Designing a nanobody against a GCN5-related N-acetyltransferase

Target, a GCN5-related N-acetyltransferase from Chroococcales: MYSIRPEIKDDVEGVRLLLEKTFGRPQEADLVDTLREREVITLSMVAHIDGQIVGYIAFSPVEIESESSTQKILGLAPLAILPPYQRQEIGSKLVETGLIECQKMGYQAIVVLGAPEFYNRFGFRQASLYQLYSSFDIPSEFFMVKELLNGALGGHKGVVNYQPEFNQV

Starting nanobody, numbered sequentially along the chain: EVQLQESGGGLVQAGGSLRLSCAASGSVSHPFLMGWYRQAPGKQREVVAVIILFVGGLYVDSVKGRFTISRDNAKNTVYLQMNSLKPEDTAVYYCNVQQTRDRKGSEWGKGTLVTVSS

This is the structural model for those sequences.
Amino acid sequence: MYSIRPEIKDDVEGVRLLLEKTFGRPQEADLVDTLREREVITLSMVAHIDGQIVGYIAFSPVEIESESSTQKILGLAPLAILPPYQRQEIGSKLVETGLIECQKMGYQAIVVLGAPEFYNRFGFRQASLYQLYSSFDIPSEFFMVKELLNGALGGHKGVVNYQPEFNQV
Amino acid sequence: EVQLQESGGGLVQAGGSLRLSCAASGSVSHPFLMGWYRQAPGKQREVVAVIILFVGGLYVDSVKGRFTISRDNAKNTVYLQMNSLKPEDTAVYYCNVQQTRDRKGSEWGKGTLVTVSS
């Protein structure tokens, strides 16, 4: 029914519409546009049906404050599914495919903010167990990490910073 | 600068319902987080429910299925619908808005008391 592929330039307007409908405001779409302008989206993928964009996932670099810039760690944001198409496992497939592609590209770990009951099944765990913390003032149970390479986070600890655009809301 | 006005607290019997409101005014254009925290006597302030950019609503386990957080984007107002209230929900409930523009810190309301009698 639906197909998943890398985002292309012609998807931009469809992705904006999806984000606005999913979150009920323009700010999420605006943030994605600013990340595109700075060319800091490492991987983005769409789910589509007959040319309609029904799902979107994006990954961008993050840094650990106490360390050099040589880590290969990405942050997953956003993950969005058009409301009529939710609960059909499209979000799960976007996450699964995105994680596989990030691993193929040589990235070591992915962080995410979200509901543990959704992300735990993909191998995400509370990031504080790895001594990694969000730079946002949020409850720690909502910030999670998945190693793409076993042991990749050994010896890394500190506050994780997303791209500056995430701090400019 | 952000100004927060909370309402809806009060005394309610166990099993009852309350709806808390928090209107944000001032320079609140793109809050990263809007939500509710609570502090019971002698306890530390704890999260109840939040709405986060890119994420939507998140809840602590003790309130899942009973509380619902929502927002009215046009009014910059966050709501907490509290159903099936229990005496252990008794606390001062604080509204929180986190604006990350220019890396400014969070703003807190003055709190509204919710008392749930048995």

All structures and binding effects here are computed, not measured.

1. F54L+R101Q changes CDR2 and CDR3. F54 rests against the target's E28, L31, V32, A77, P78 and F166, while R101 only grazes N167 and Q168. The pair is predicted to boost affinity and becomes the parent sequence. L54 fills much the same site, minus V32, and Q101 hydrogen bonds to the target's S135, N167 and the backbone of Y162 and Q163. That network is a plausible source of the gain, though neither mutation is tested alone.

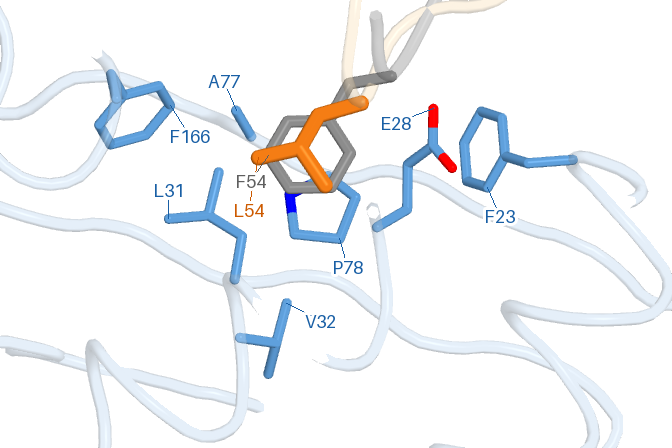
F54L, with the old side chain gray, the new one orange and target residues blue, including L31, V32, P78 and F166. These views use one predicted model apiece and draw its polar contacts as dashes; a bond that most other predictions lack is treated as absent in the text.

2. Q99V replaces a CDR3 glutamine that skims the target's Q168 and V169. Modelled binding is essentially unchanged, so the parent sequence stays. Valine only brushes the target's N167, suggesting that neither side chain contributes much.

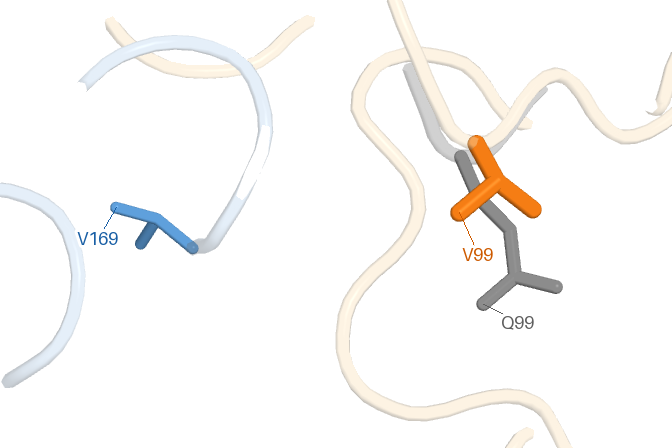
Q99V beside target V169.

3. V55A+G56S alters CDR2, where V55 lies against the target's L113 and G56 just reaches F23. The predicted outcome against the parent sequence is a loss, and the pair is dropped. A55 hardly reaches L113, and S56 finds no lasting partner. Reduced hydrophobic contact, the loss of glycine's flexibility, or both could be responsible.

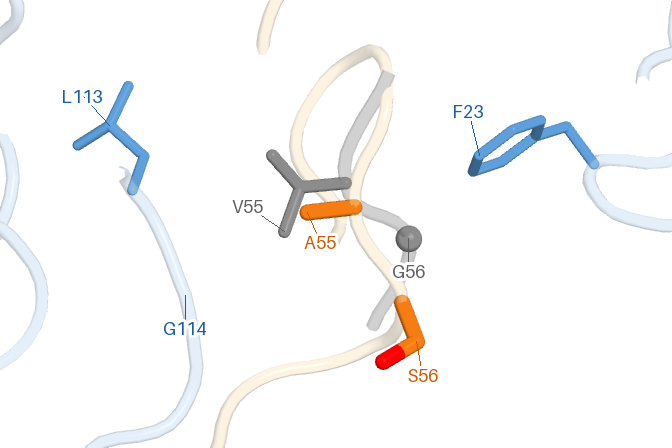
V55A+G56S with target F23, L113 and G114.

4. S29V+F32A changes CDR1, where S29 grazes the target's V169 and F32 contacts L113 and F136. The variant is predicted to preserve affinity and is not adopted. V29 makes no stable contact, while A32 keeps F136 but loses L113. The aromatic ring looks dispensable, at least alongside S29V.

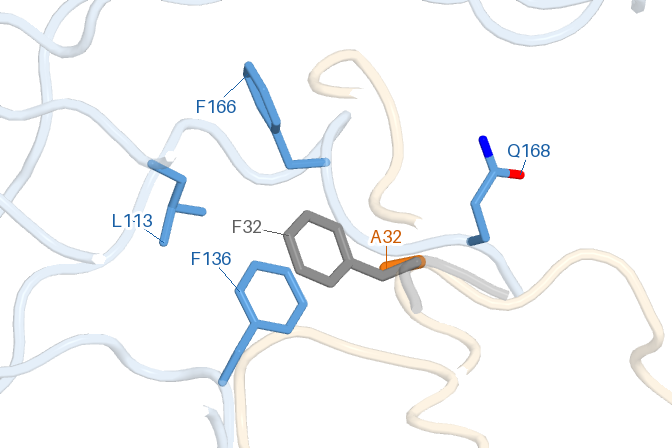
F32A with target L113, F136 and F166.

5. F32I puts a branched aliphatic side chain in place of that same ring against the target's L113 and F136. Following this mutation, the nanobody is expected to bind more strongly, and this becomes the parent sequence. I32 sits between the target's F136 and F166, while the binder's I52 gains F136 and L53 gains F166 and V169. Isoleucine probably lets the whole hydrophobic cluster settle more snugly.

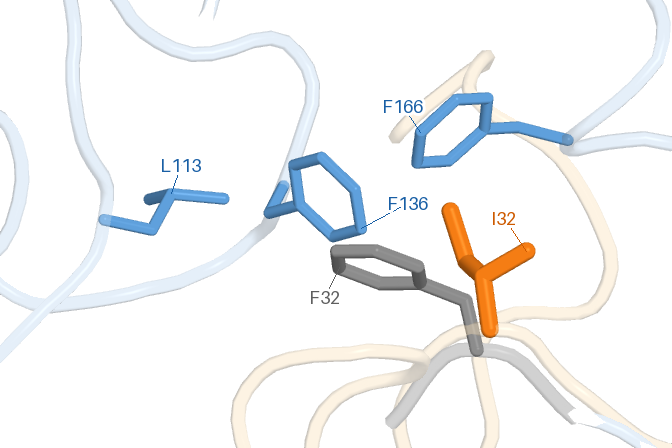
F32I with target L113, F136 and F166.

6. L33Y+V55Y enlarges L33, which touches the target's F136, and V55, which touches L113. The pair severely compromises predicted affinity and is discarded. Y33 shifts to the target's I138 and the D137 backbone, and Y55 reaches deep enough to hydrogen bond with Y162 and the L76 backbone. However, the binder's I52 loses F136 and Q101 loses a hydrogen bond to N167. The bulky rings may gain their contacts by disturbing the surrounding fit.

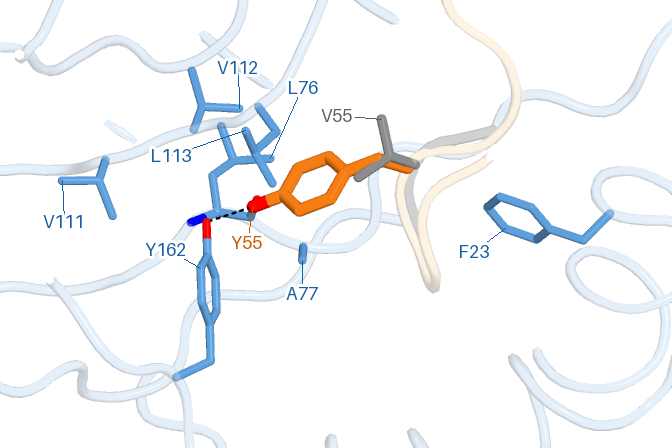
V55Y with target L76, A77, L113 and Y162.

7. Q101V removes the amide that hydrogen bonds to the target's S135, N167 and the backbone of Y162 and Q163. It weakens computed binding and is not kept. Valine leans on the target's F136 and retains only a hydrogen bond from its own backbone to N167. This site apparently rewards a side chain that can both donate and accept hydrogen bonds.

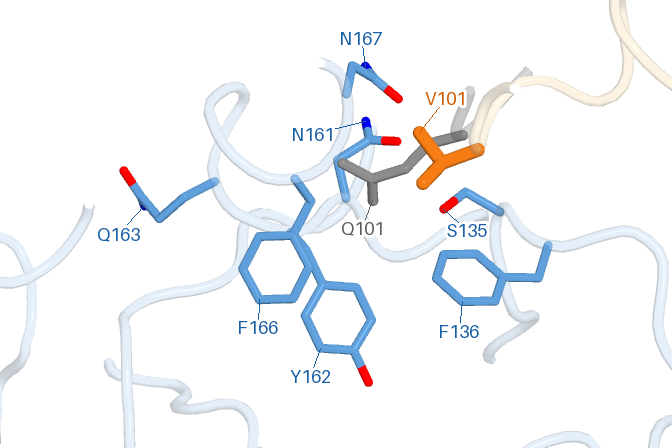
Q101V with target S135, F136, Y162, Q163 and N167.

8. H30L replaces a CDR1 histidine that hydrogen bonds to the target's Q27 and also contacts V169. The modelled result is a loss relative to the parent sequence, which stays. Leucine still touches Q27 but gives up the hydrogen bond and V169, so histidine's polar ring likely offers something bulk cannot.

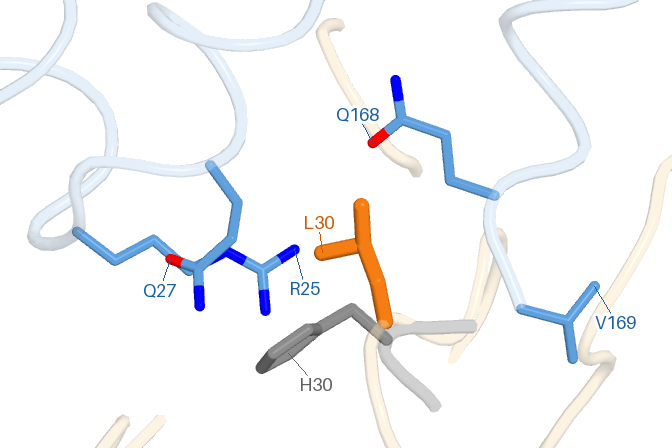
H30L with target R25, Q27 and V169.

9. L33Y+Q98F changes L33, against the target's F136, and Q98, which hydrogen bonds to the backbone of S135 and D137. The pair is predicted to reduce affinity sharply and is dropped. Y33 moves to the target's I138, and F98 lies on F136 and D137 without those hydrogen bonds. As in variant 6, the binder's I52 loses F136, which makes L33Y a suspect, though it is never isolated.

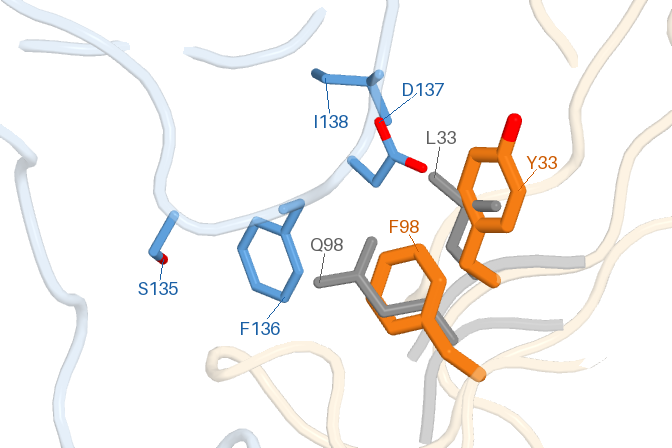
L33Y+Q98F with target S135, F136, D137 and I138.

10. R103Y replaces a CDR3 arginine that runs along the target's S135 and F136 and forms a salt bridge with D137. The nanobody is expected to bind about as strongly as before, and the parent sequence is retained. Tyrosine merely grazes S135. The salt bridge seems to add little, perhaps because water competes for both charges.

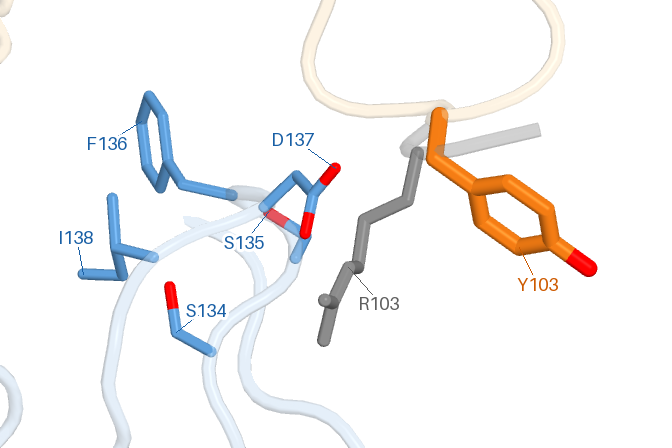
R103Y with target S135, F136 and D137.

11. L58W+Y59M changes the end of CDR2, where L58 contacts the target's G114 and F142 and Y59 just brushes F142. The pair greatly compromises predicted affinity and is set aside. W58 keeps F142 but loses G114, and M59 has no regular partner. These small contact changes do not explain so large a drop.

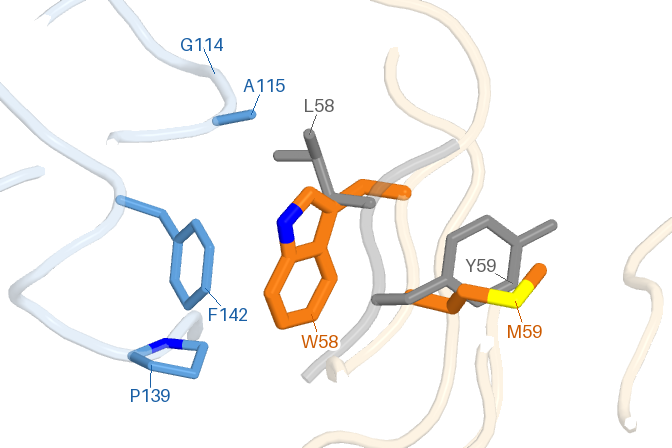
L58W+Y59M with target G114, P139 and F142.

12. I52F enlarges a CDR2 side chain resting on the target's F136. It weakens modelled binding, so I52 stays. The ring keeps F136 and adds L113, but the binder's L53 loses F166, Q98 loses the S135 backbone and T100 loses N167. The extra volume probably nudges neighboring residues out of place.

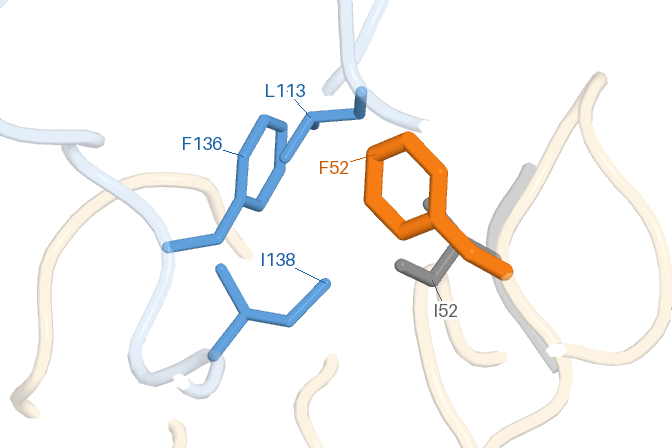
I52F with target L113, F136 and I138.

13. G56E+S106E adds acids at G56, which grazes the target's F23, and S106, which has no consistent contact. Against the parent sequence, the computed outcome is a loss, and neither is kept. E56 only skims the target's T22 and F23, while E106 lands near D137. Repulsion from that aspartate may contribute, as may replacing the glycine.

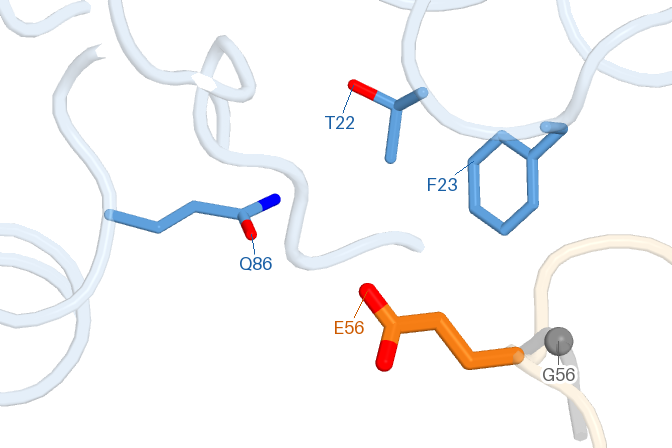
G56E with target T22, F23 and Q86.

14. R103V puts a short hydrophobic side chain in place of the arginine that contacts the target's S135 and F136 and pairs with D137. It is predicted to preserve affinity, and the parent sequence stands. Valine keeps S135 and F136 but loses the salt bridge. Together with R103Y, this suggests a tolerant position.

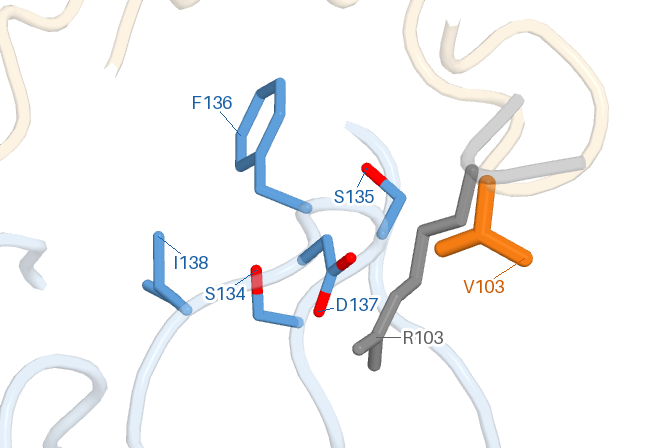
R103V with target S135, F136 and D137.

15. Y59K changes only the tyrosine that lightly brushes the target's F142. Following it, the nanobody is expected to bind far more weakly, and it is discarded. Lysine makes no lasting contact, and further away the binder's I52 loses F136 while L53 loses F166 and V169. Y59 may support CDR2 from within the nanobody, which would also fit variant 11.

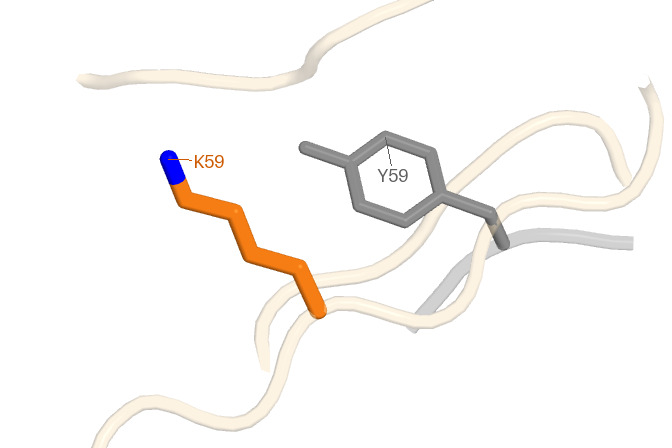
Y59K, with the old binder laid onto the new pose and no target residue close enough to draw.

16. G56A adds a methyl group to the glycine beside the target's F23. The mutation compromises predicted affinity and is not carried forward. Alanine still only grazes F23, so the contacts offer no explanation. Since the serine and glutamate variants also score lower in the predictions, the loop may need a backbone shape that glycine adopts most easily.

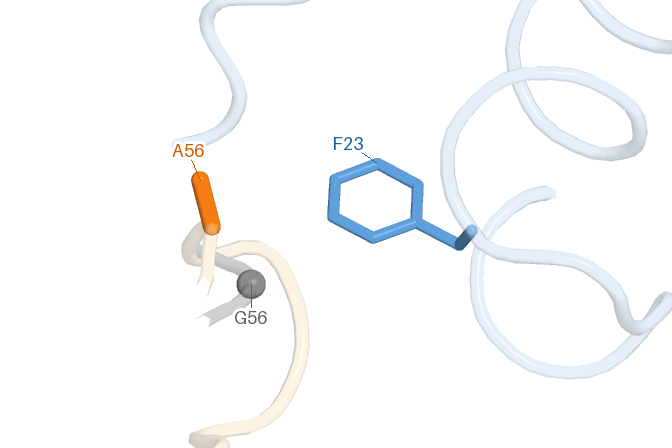
G56A beside target F23.

17. I52T puts a smaller, polar residue in place of the isoleucine on the target's F136. It greatly weakens computed binding and is dropped. Threonine leaves F136 and only brushes E28, while the binder's L53 loses F166 and L54 loses L31. Taken with I52F, this suggests the position needs both hydrophobicity and the right size.

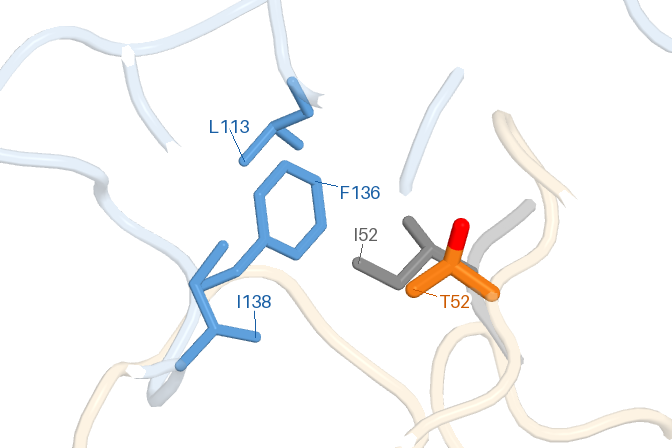
I52T with target L113, F136 and I138.

The best design is variant 5, carrying F32I+F54L+R101Q. It is predicted to bind far better than the starting nanobody, with a confidently modelled interface.

Its sequence: EVQLQESGGGLVQAGGSLRLSCAASGSVSHPILMGWYRQAPGKQREVVAVIILLVGGLYVDSVKGRFTISRDNAKNTVYLQMNSLKPEDTAVYYCNVQQTQDRKGSEWGKGTLVTVSS

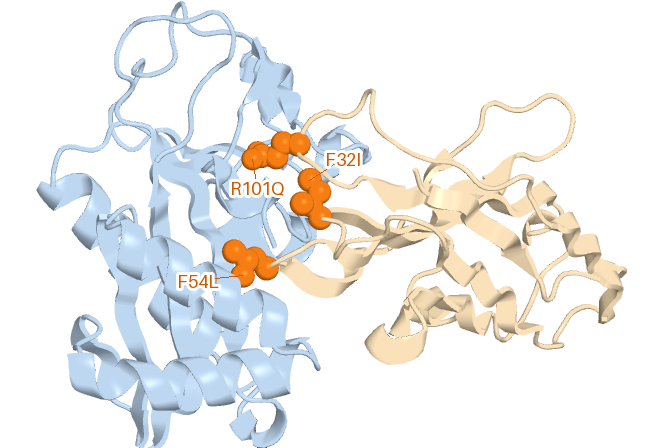
The final complex, with the target pale blue, the binder pale orange and side chains that differ from the start as orange spheres.

For this target, the predictions favor medium-sized aliphatic side chains at the center of the interface. The binder's I32, L33 and I52 gather around the target's F136, L53 and L54 cover L31 and F166, V55 meets L113, and L58 meets F142. Around that core, they favor neutral hydrogen-bonding residues: H30 for the target's Q27, Q101 for S135, N167 and the nearby backbone, and probably Q98 for the S135 and D137 backbone. G56 and Y59 are worth keeping despite their minimal contact, whereas binder positions 99 and 103 tolerate the substitutions tried.

The predictions argue against an aromatic or small polar residue at binder position 52 and against hydrophobic replacements at 30 and 101. On the less certain evidence of paired mutations, they also disfavor large rings at 33, 55, 58 and 98, and an acid near the target's D137.